Mutating a nanobody against a BolA family protein

The nanobody in this example covers a patch where helices, loops and short stretches of strand meet on its target, a BolA family transcriptional regulator from Alphaproteobacteria. Nonpolar side chains lie beside polar and acidic ones on this surface. All structures and binding effects here are predictions rather than measurements, and they may be mistaken.

Target sequence: MTVKKNIEKKLNNQLQPTLLEVIDESALHAGHAHSRPEGETHFRVRVASSAFNDISRIAAHRMVHDIIKDELSGPIHALSLETIKP

Starting nanobody sequence: EVQLVESGGGQVETGGSLRLSCQASGSWSSIIRIAWFRQRPGKEREFVATIILRIGFTTYGSSVKGRFTISRDNAKSTVYLQMNSLKPEDTAVYYCYAEEKNRKSWGQGTQVTVSS

Backbone model:
């Protein structure tokens, strides 16, 4: 299962989002020191969930980072994250 | 439709402890988060604590952080609020709140009174 698919599966299962976009942007960074030929090192994530209601943006970001910590500590070098209150 | 029933309120002296319970009926698995809110006399309802049911992630309002703990028991479809080191300022009606993807549900409220 790809890194993208793992992220999508975890976020869908854990946050039941009304919006989820997971974009592998590694092609924009090809040839950089932290890139791999296979890609899947740079991601943009937009996620809308009521799980983010009544908490700060910083707490919402921590929540997402905890959910996908394996991907962040492994293949991902950069994450652009947008958490949205529905 | 999820229905919420709070229990565990009552009177306690300053420095004491209470544990509130919020039992959900209906579809427990459809609930994204459960939260506690409270309404102090003459004040608007304010956020106290929340738990994201599938992951156990918790967050607290600043006035209760370090004194209150929210937790869950999935087998009993129940969320708890352990309230320690209670102060007169914690006197309020405490409401359980559940948020599903497209539905919001409130409990009836339970009174907590902290005497000096």

Residues are numbered sequentially along each chain, without an antibody numbering scheme. In the starting model, the nanobody's CDR2 loop lies against the target's helices around Gln14 and Met63. CDR1 reaches from target Gln16 to Asp54, while CDR3 meets target Thr18, Ser50 and Asn53. Each candidate is made from the parent sequence, meaning the best design so far, and is compared with it.

The first candidate carries R33Y in CDR1, and computed binding goes down sharply. In the parent, binder Arg33 forms a hydrogen bond to the backbone of target Ser50, rests against Asn53 and makes a salt bridge with Asp54. Tyrosine has no positive charge to pair with that aspartate, which is a likely reason for the loss. The mutant cannot be placed reliably on the target, so its own contacts are unknown.

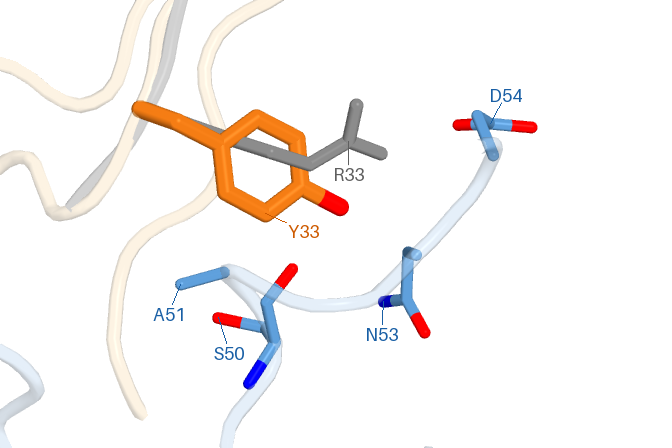
R33Y is laid onto the parent's pose, with the old side chain gray, the new one orange and target Ser50, Ala51, Asn53 and Asp54 blue. Here and below, any dashes link polar atoms that lie close in one sampled model; the text follows the consensus of the predictions, so the two can differ.

Pairing S30D in CDR1 with F57V in CDR2 sends computed binding far down. Binder Ser30 only grazes target Gln16, whereas binder Phe57 lies against the target's helix residue Met63. Valine may be too short to reach that methionine, and aspartate brings a new charge to the rim of the interface. With two mutations and no dependable model of the complex, neither can be singled out.

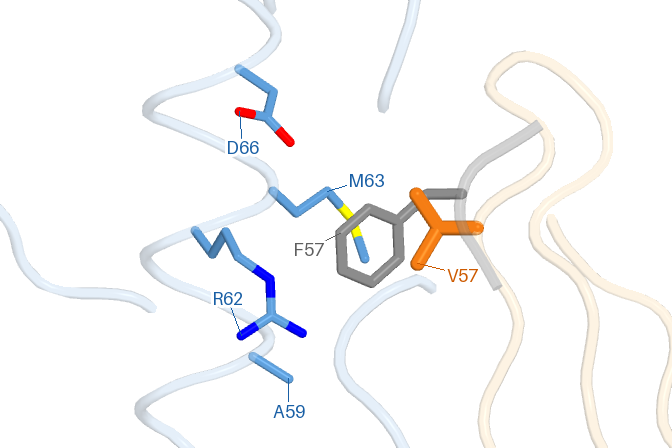
F57V is shown with target Ala59, Arg62, Met63 and Asp66.

With I32Y in CDR1, computed binding drops steeply. The parent's Ile32 nestles against target Gln16 and Ala51, and the tyrosine variant finds no convincing position on the target. A large aromatic ring probably does not fit a space that suits a compact aliphatic side chain.

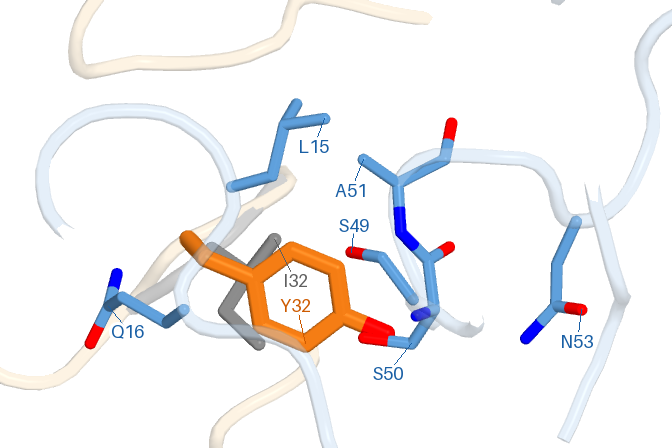
I32Y is overlaid on the parent's pose near target Leu15, Gln16, Ser50 and Ala51.

The next candidate combines R54F and I55R in CDR2, and computed binding goes down by a wide margin. In the parent, binder Arg54 donates a hydrogen bond to the backbone of target Asn13 and leans on Gln14 and Gln16, while binder Ile55 touches target Gln14, Met63 and Ile67. A phenylalanine side chain cannot make that hydrogen bond, and arginine would put a charge into a largely nonpolar spot. Either could be responsible, and the predicted complex is too uncertain to tell.

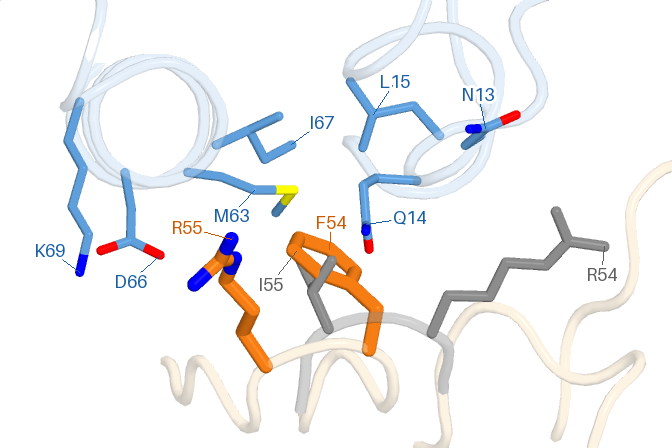
R54F and I55R appear among target residues including Asn13, Gln14, Met63 and Ile67.

E99P in CDR3 brings a large fall in computed binding. The parent's Glu99 sits against target Ser50 and forms a hydrogen bond with Asn53. No trustworthy arrangement emerges for the mutant, but proline offers two plausible explanations: its side chain cannot accept the hydrogen bond, and its ring restricts the shape of the loop.

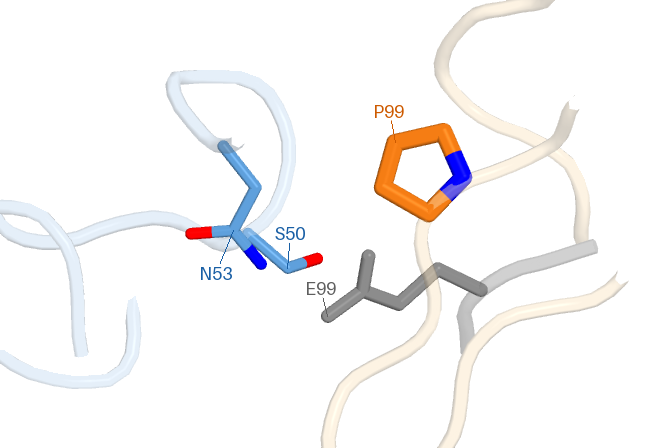
E99P is shown beside target Ser50 and Asn53.

When F57L is made in CDR2, computed binding goes far down. Binder Phe57 contacts target Met63, and with leucine in its place the nanobody has no well-defined position. Aromatic rings often pair favorably with methionine, so this result suggests that nonpolar character alone is insufficient and that the ring's reach or flat face matters. The earlier candidate with valine here fits that reading.

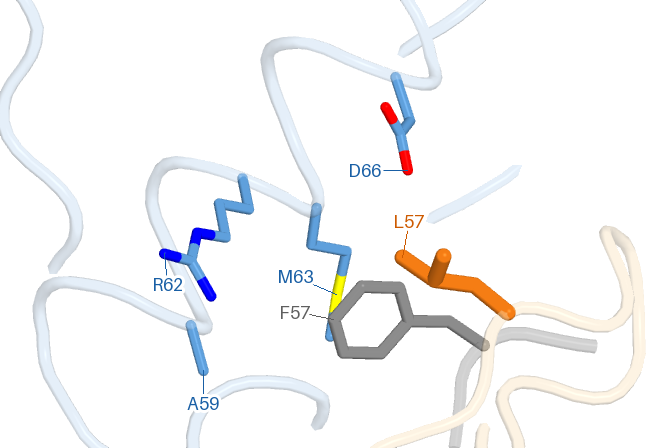
F57L is drawn with target Ala59, Arg62, Met63 and Asp66.

I52L in CDR2 comes together with E100T in CDR3, and computed binding goes down. Binder Ile52 touches both Ala51 and Met63 of the target, but Leu52 keeps only Met63. Binder position 100 merely brushes target Ser50, whether it holds glutamate or threonine. Elsewhere, binder Phe57 gains a contact with target Arg62, while binder Arg54 loses target Gln16 and binder Ile55 loses target Met63. These shifts point toward CDR2, although the pair alone cannot establish which mutation causes them.

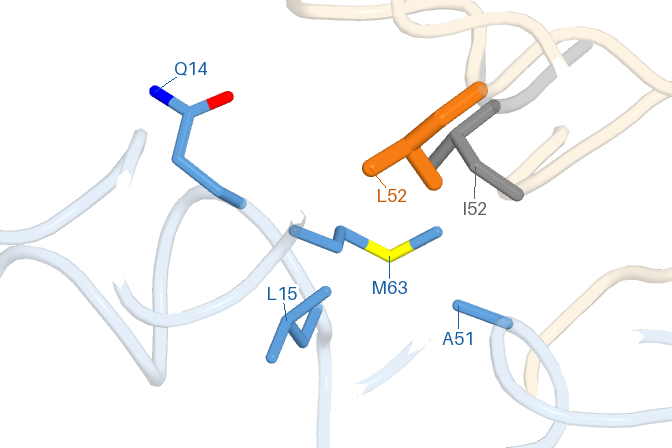
I52L is shown with target Gln14, Leu15, Ala51 and Met63.

Combining I32T in CDR1 with I55V in CDR2 takes computed binding down steeply. The parent's Ile32 meets target Gln16 and Ala51, and its Ile55 spans target Gln14, Met63 and Ile67. Both replacements keep isoleucine's branch next to the backbone but are smaller, and threonine adds a polar hydroxyl. Lost nonpolar contact is a reasonable guess, but the mutant's placement is uncertain and the two effects cannot be separated.

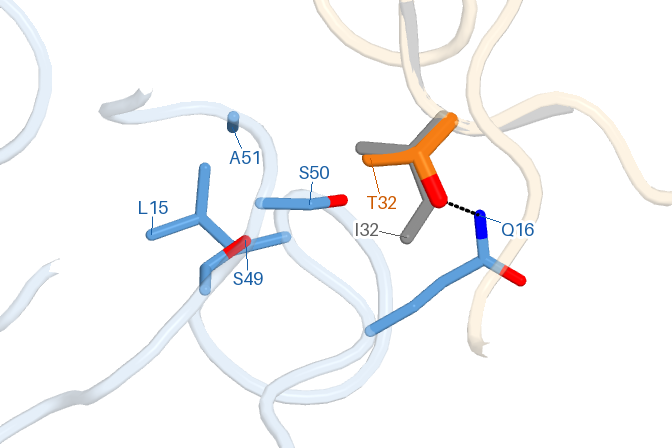
I32T appears with target Leu15, Gln16, Ser49, Ser50 and Ala51.

The following candidate carries I52L alone, and computed binding goes down. Binder Leu52 gives up target Ala51, and binder Ile55 loses touch with target Met63. New contacts, from binder Phe57 to target Arg62 and a hydrogen bond from binder Glu99 to target Ser50, evidently do not compensate. Leucine is therefore enough to cause a loss without E100T. It has the same atoms as isoleucine but branches one carbon farther from the backbone, which suggests that shape matters here.

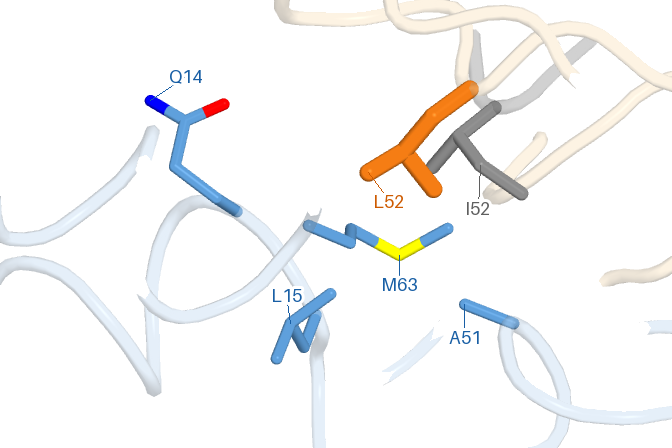
I52L on its own is drawn near target Gln14, Leu15, Ala51 and Met63.

With N102Y in CDR3, computed binding goes up. Binder Asn102 makes no consistent contact with the target, whereas Tyr102 rests on the strand residue Thr18, which binder Lys101 also touches. The larger ring probably bridges a gap that asparagine leaves open, extending the interface at its edge. This candidate becomes the parent sequence.

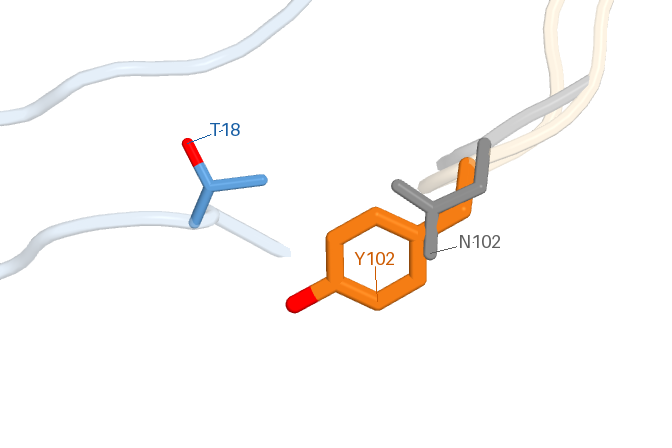
N102Y is shown beside target Thr18.

E99R, made in CDR3 of this new parent, drives computed binding far down. Binder Glu99 lies against target Ser50 and forms a hydrogen bond with Asn53. Arginine is longer, reverses the charge and donates hydrogen bonds where glutamate accepts them. The complex is too poorly defined to show its contacts, but, as with proline, loss of glutamate's polar pairing is a plausible cause.

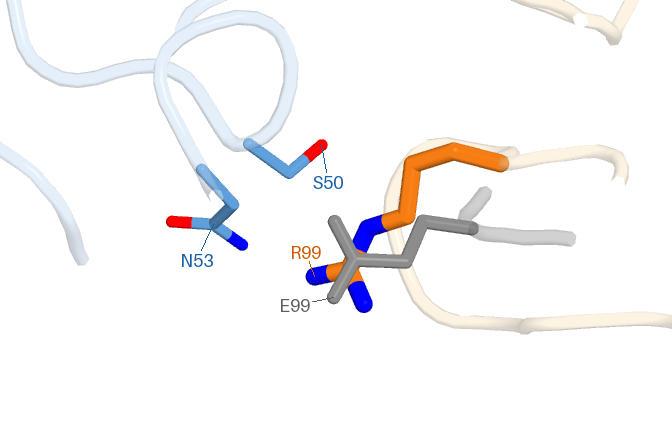
E99R is drawn with target Ser50 and Asn53.

The candidate with I52M in CDR2 shows a large drop in computed binding. Binder Met52 still touches target Ala51 and Met63, so its own contacts do not explain the result. Around it, binder Arg54 loses target Gln16 and binder Ile55 loses target Met63, while binder Arg33 gains target Ala51 and binder Phe57 gains target Arg62. The long, unbranched side chain may unsettle its neighbors, though similar shifts accompany the smaller loss with leucine.

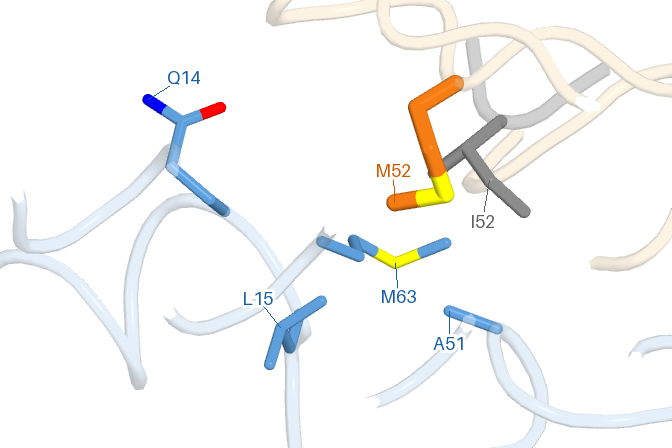
I52M appears among target Gln14, Leu15, Ala51 and Met63.

F57L in CDR2 and E99S in CDR3 are made together, and computed binding goes down sharply. In the current parent, Phe57 lies against target Ala59 and Met63, and Glu99 meets target Ser50 and Asn53. Leucine removes the ring, while serine may be too short to keep the hydrogen bond to Asn53. No reliable complex is predicted. Because F57L alone causes a large loss in the starting design, this pair says little about serine.

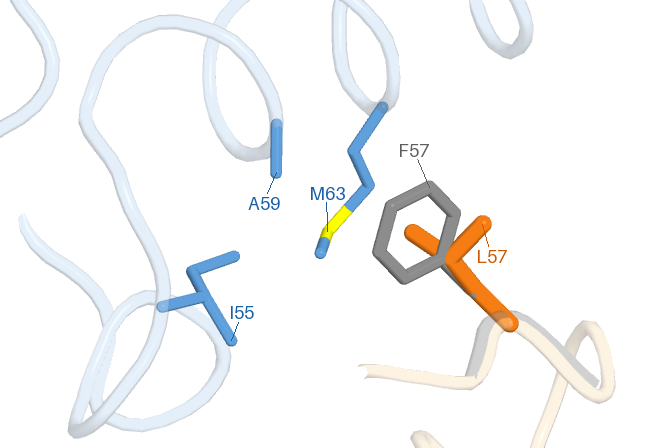
F57L is overlaid on the parent's pose near target Ile55, Ala59 and Met63.

When F57Y in CDR2 is paired with Y102F in CDR3, computed binding goes down. One mutation adds a hydroxyl to a ring and the other removes one. Binder Tyr57 keeps target Met63 and gains contact and a hydrogen bond with Asp66, but no longer touches Ala59. Binder Phe102 only skims target Thr18. Either lost contact could matter, and the pair shows that an extra hydrogen bond does not guarantee a better prediction overall.

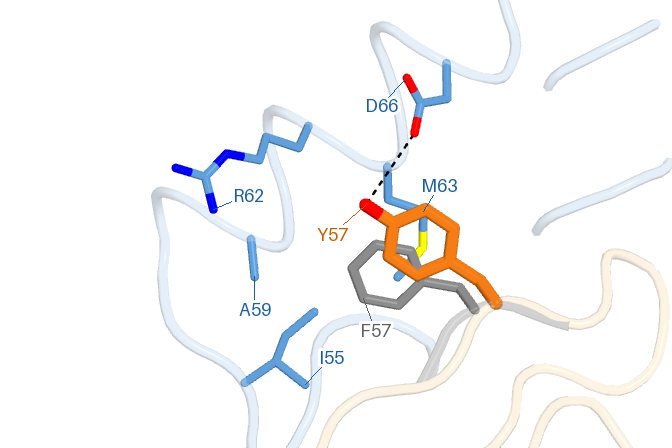
F57Y is shown with target Ile55, Ala59, Arg62, Met63 and Asp66.

S30Y in CDR1 with E99L in CDR3 sends computed binding down by a wide margin. Binder Ser30 scarcely reaches target Gln16, and tyrosine would add considerable bulk there. Leucine's side chain cannot reproduce the hydrogen bond from binder Glu99 to target Asn53. That fits the other results at position 99, but with no clear placement for this double mutant, S30Y may also contribute.

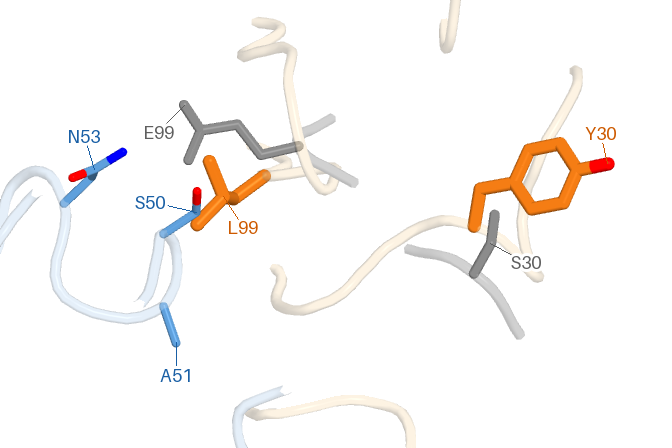
E99L and S30Y are drawn with target Ser50, Ala51 and Asn53.

A candidate carrying I52V and I55L, both in CDR2, moves computed binding up. Binder Val52 keeps isoleucine's contacts with target Ala51 and Met63. In the current parent, Ile55 touches only target Gln14 and Met63, and Leu55 keeps both while also reaching Ile67, a contact seen in the starting design. Binder Ile32 gains target Ser50 as well. Valine shares isoleucine's early branch, which leucine and methionine lack at position 52, and its smaller size may leave room for Leu55. Neither mutation is tested alone, so the gain belongs to the pair, and both are carried forward.

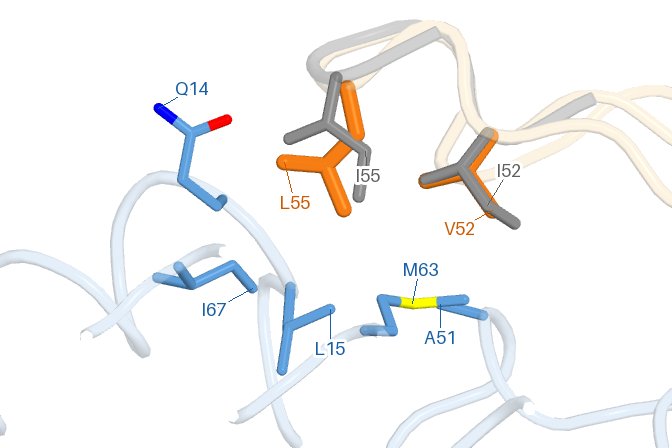
I55L and I52V are shown with target Gln14, Leu15, Ala51, Met63 and Ile67.

The best design overall carries I52V, I55L and N102Y. Its computed binding is far above that of the starting nanobody, and its interface is predicted with confidence.

Final nanobody sequence: EVQLVESGGGQVETGGSLRLSCQASGSWSSIIRIAWFRQRPGKEREFVATIVLRLGFTTYGSSVKGRFTISRDNAKSTVYLQMNSLKPEDTAVYYCYAEEKYRKSWGQGTQVTVSS

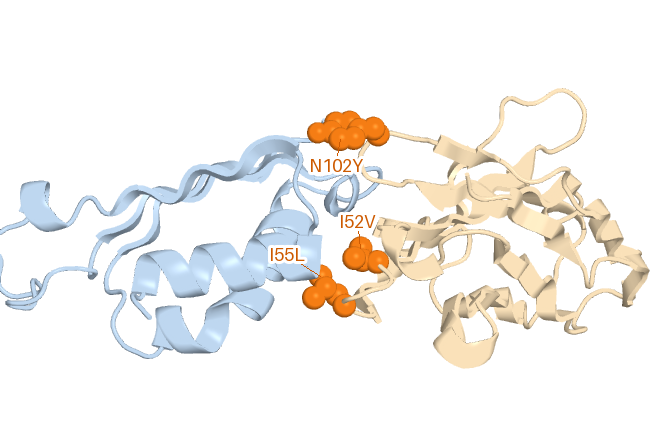
The whole final complex is shown with the target pale blue, the nanobody pale orange and the side chains from I52V, I55L and N102Y as orange spheres.

Against this target, the predictions favor a closely fitted nonpolar group around its Met63. That means a compact side chain branched next to the backbone at binder position 52, an aliphatic one that reaches target Ile67 at position 55, and an aromatic ring at position 57. Valine, leucine and phenylalanine are the best combination tried. They also favor isoleucine at binder position 32, against target Gln16 and Ala51, and tyrosine at position 102, over target Thr18.

On the polar part of the surface, the predictions favor keeping binder Arg33 for its salt bridge with target Asp54, and binder Glu99 for its hydrogen bonds to target Ser50 and Asn53. Binder Arg54, which bonds to the backbone of target Asn13, also seems worth keeping, though it is changed only as part of a pair. They argue against removing these polar partners, putting a bulky ring at position 32, using leucine or methionine at position 52, or trading the ring at position 57 for an aliphatic side chain.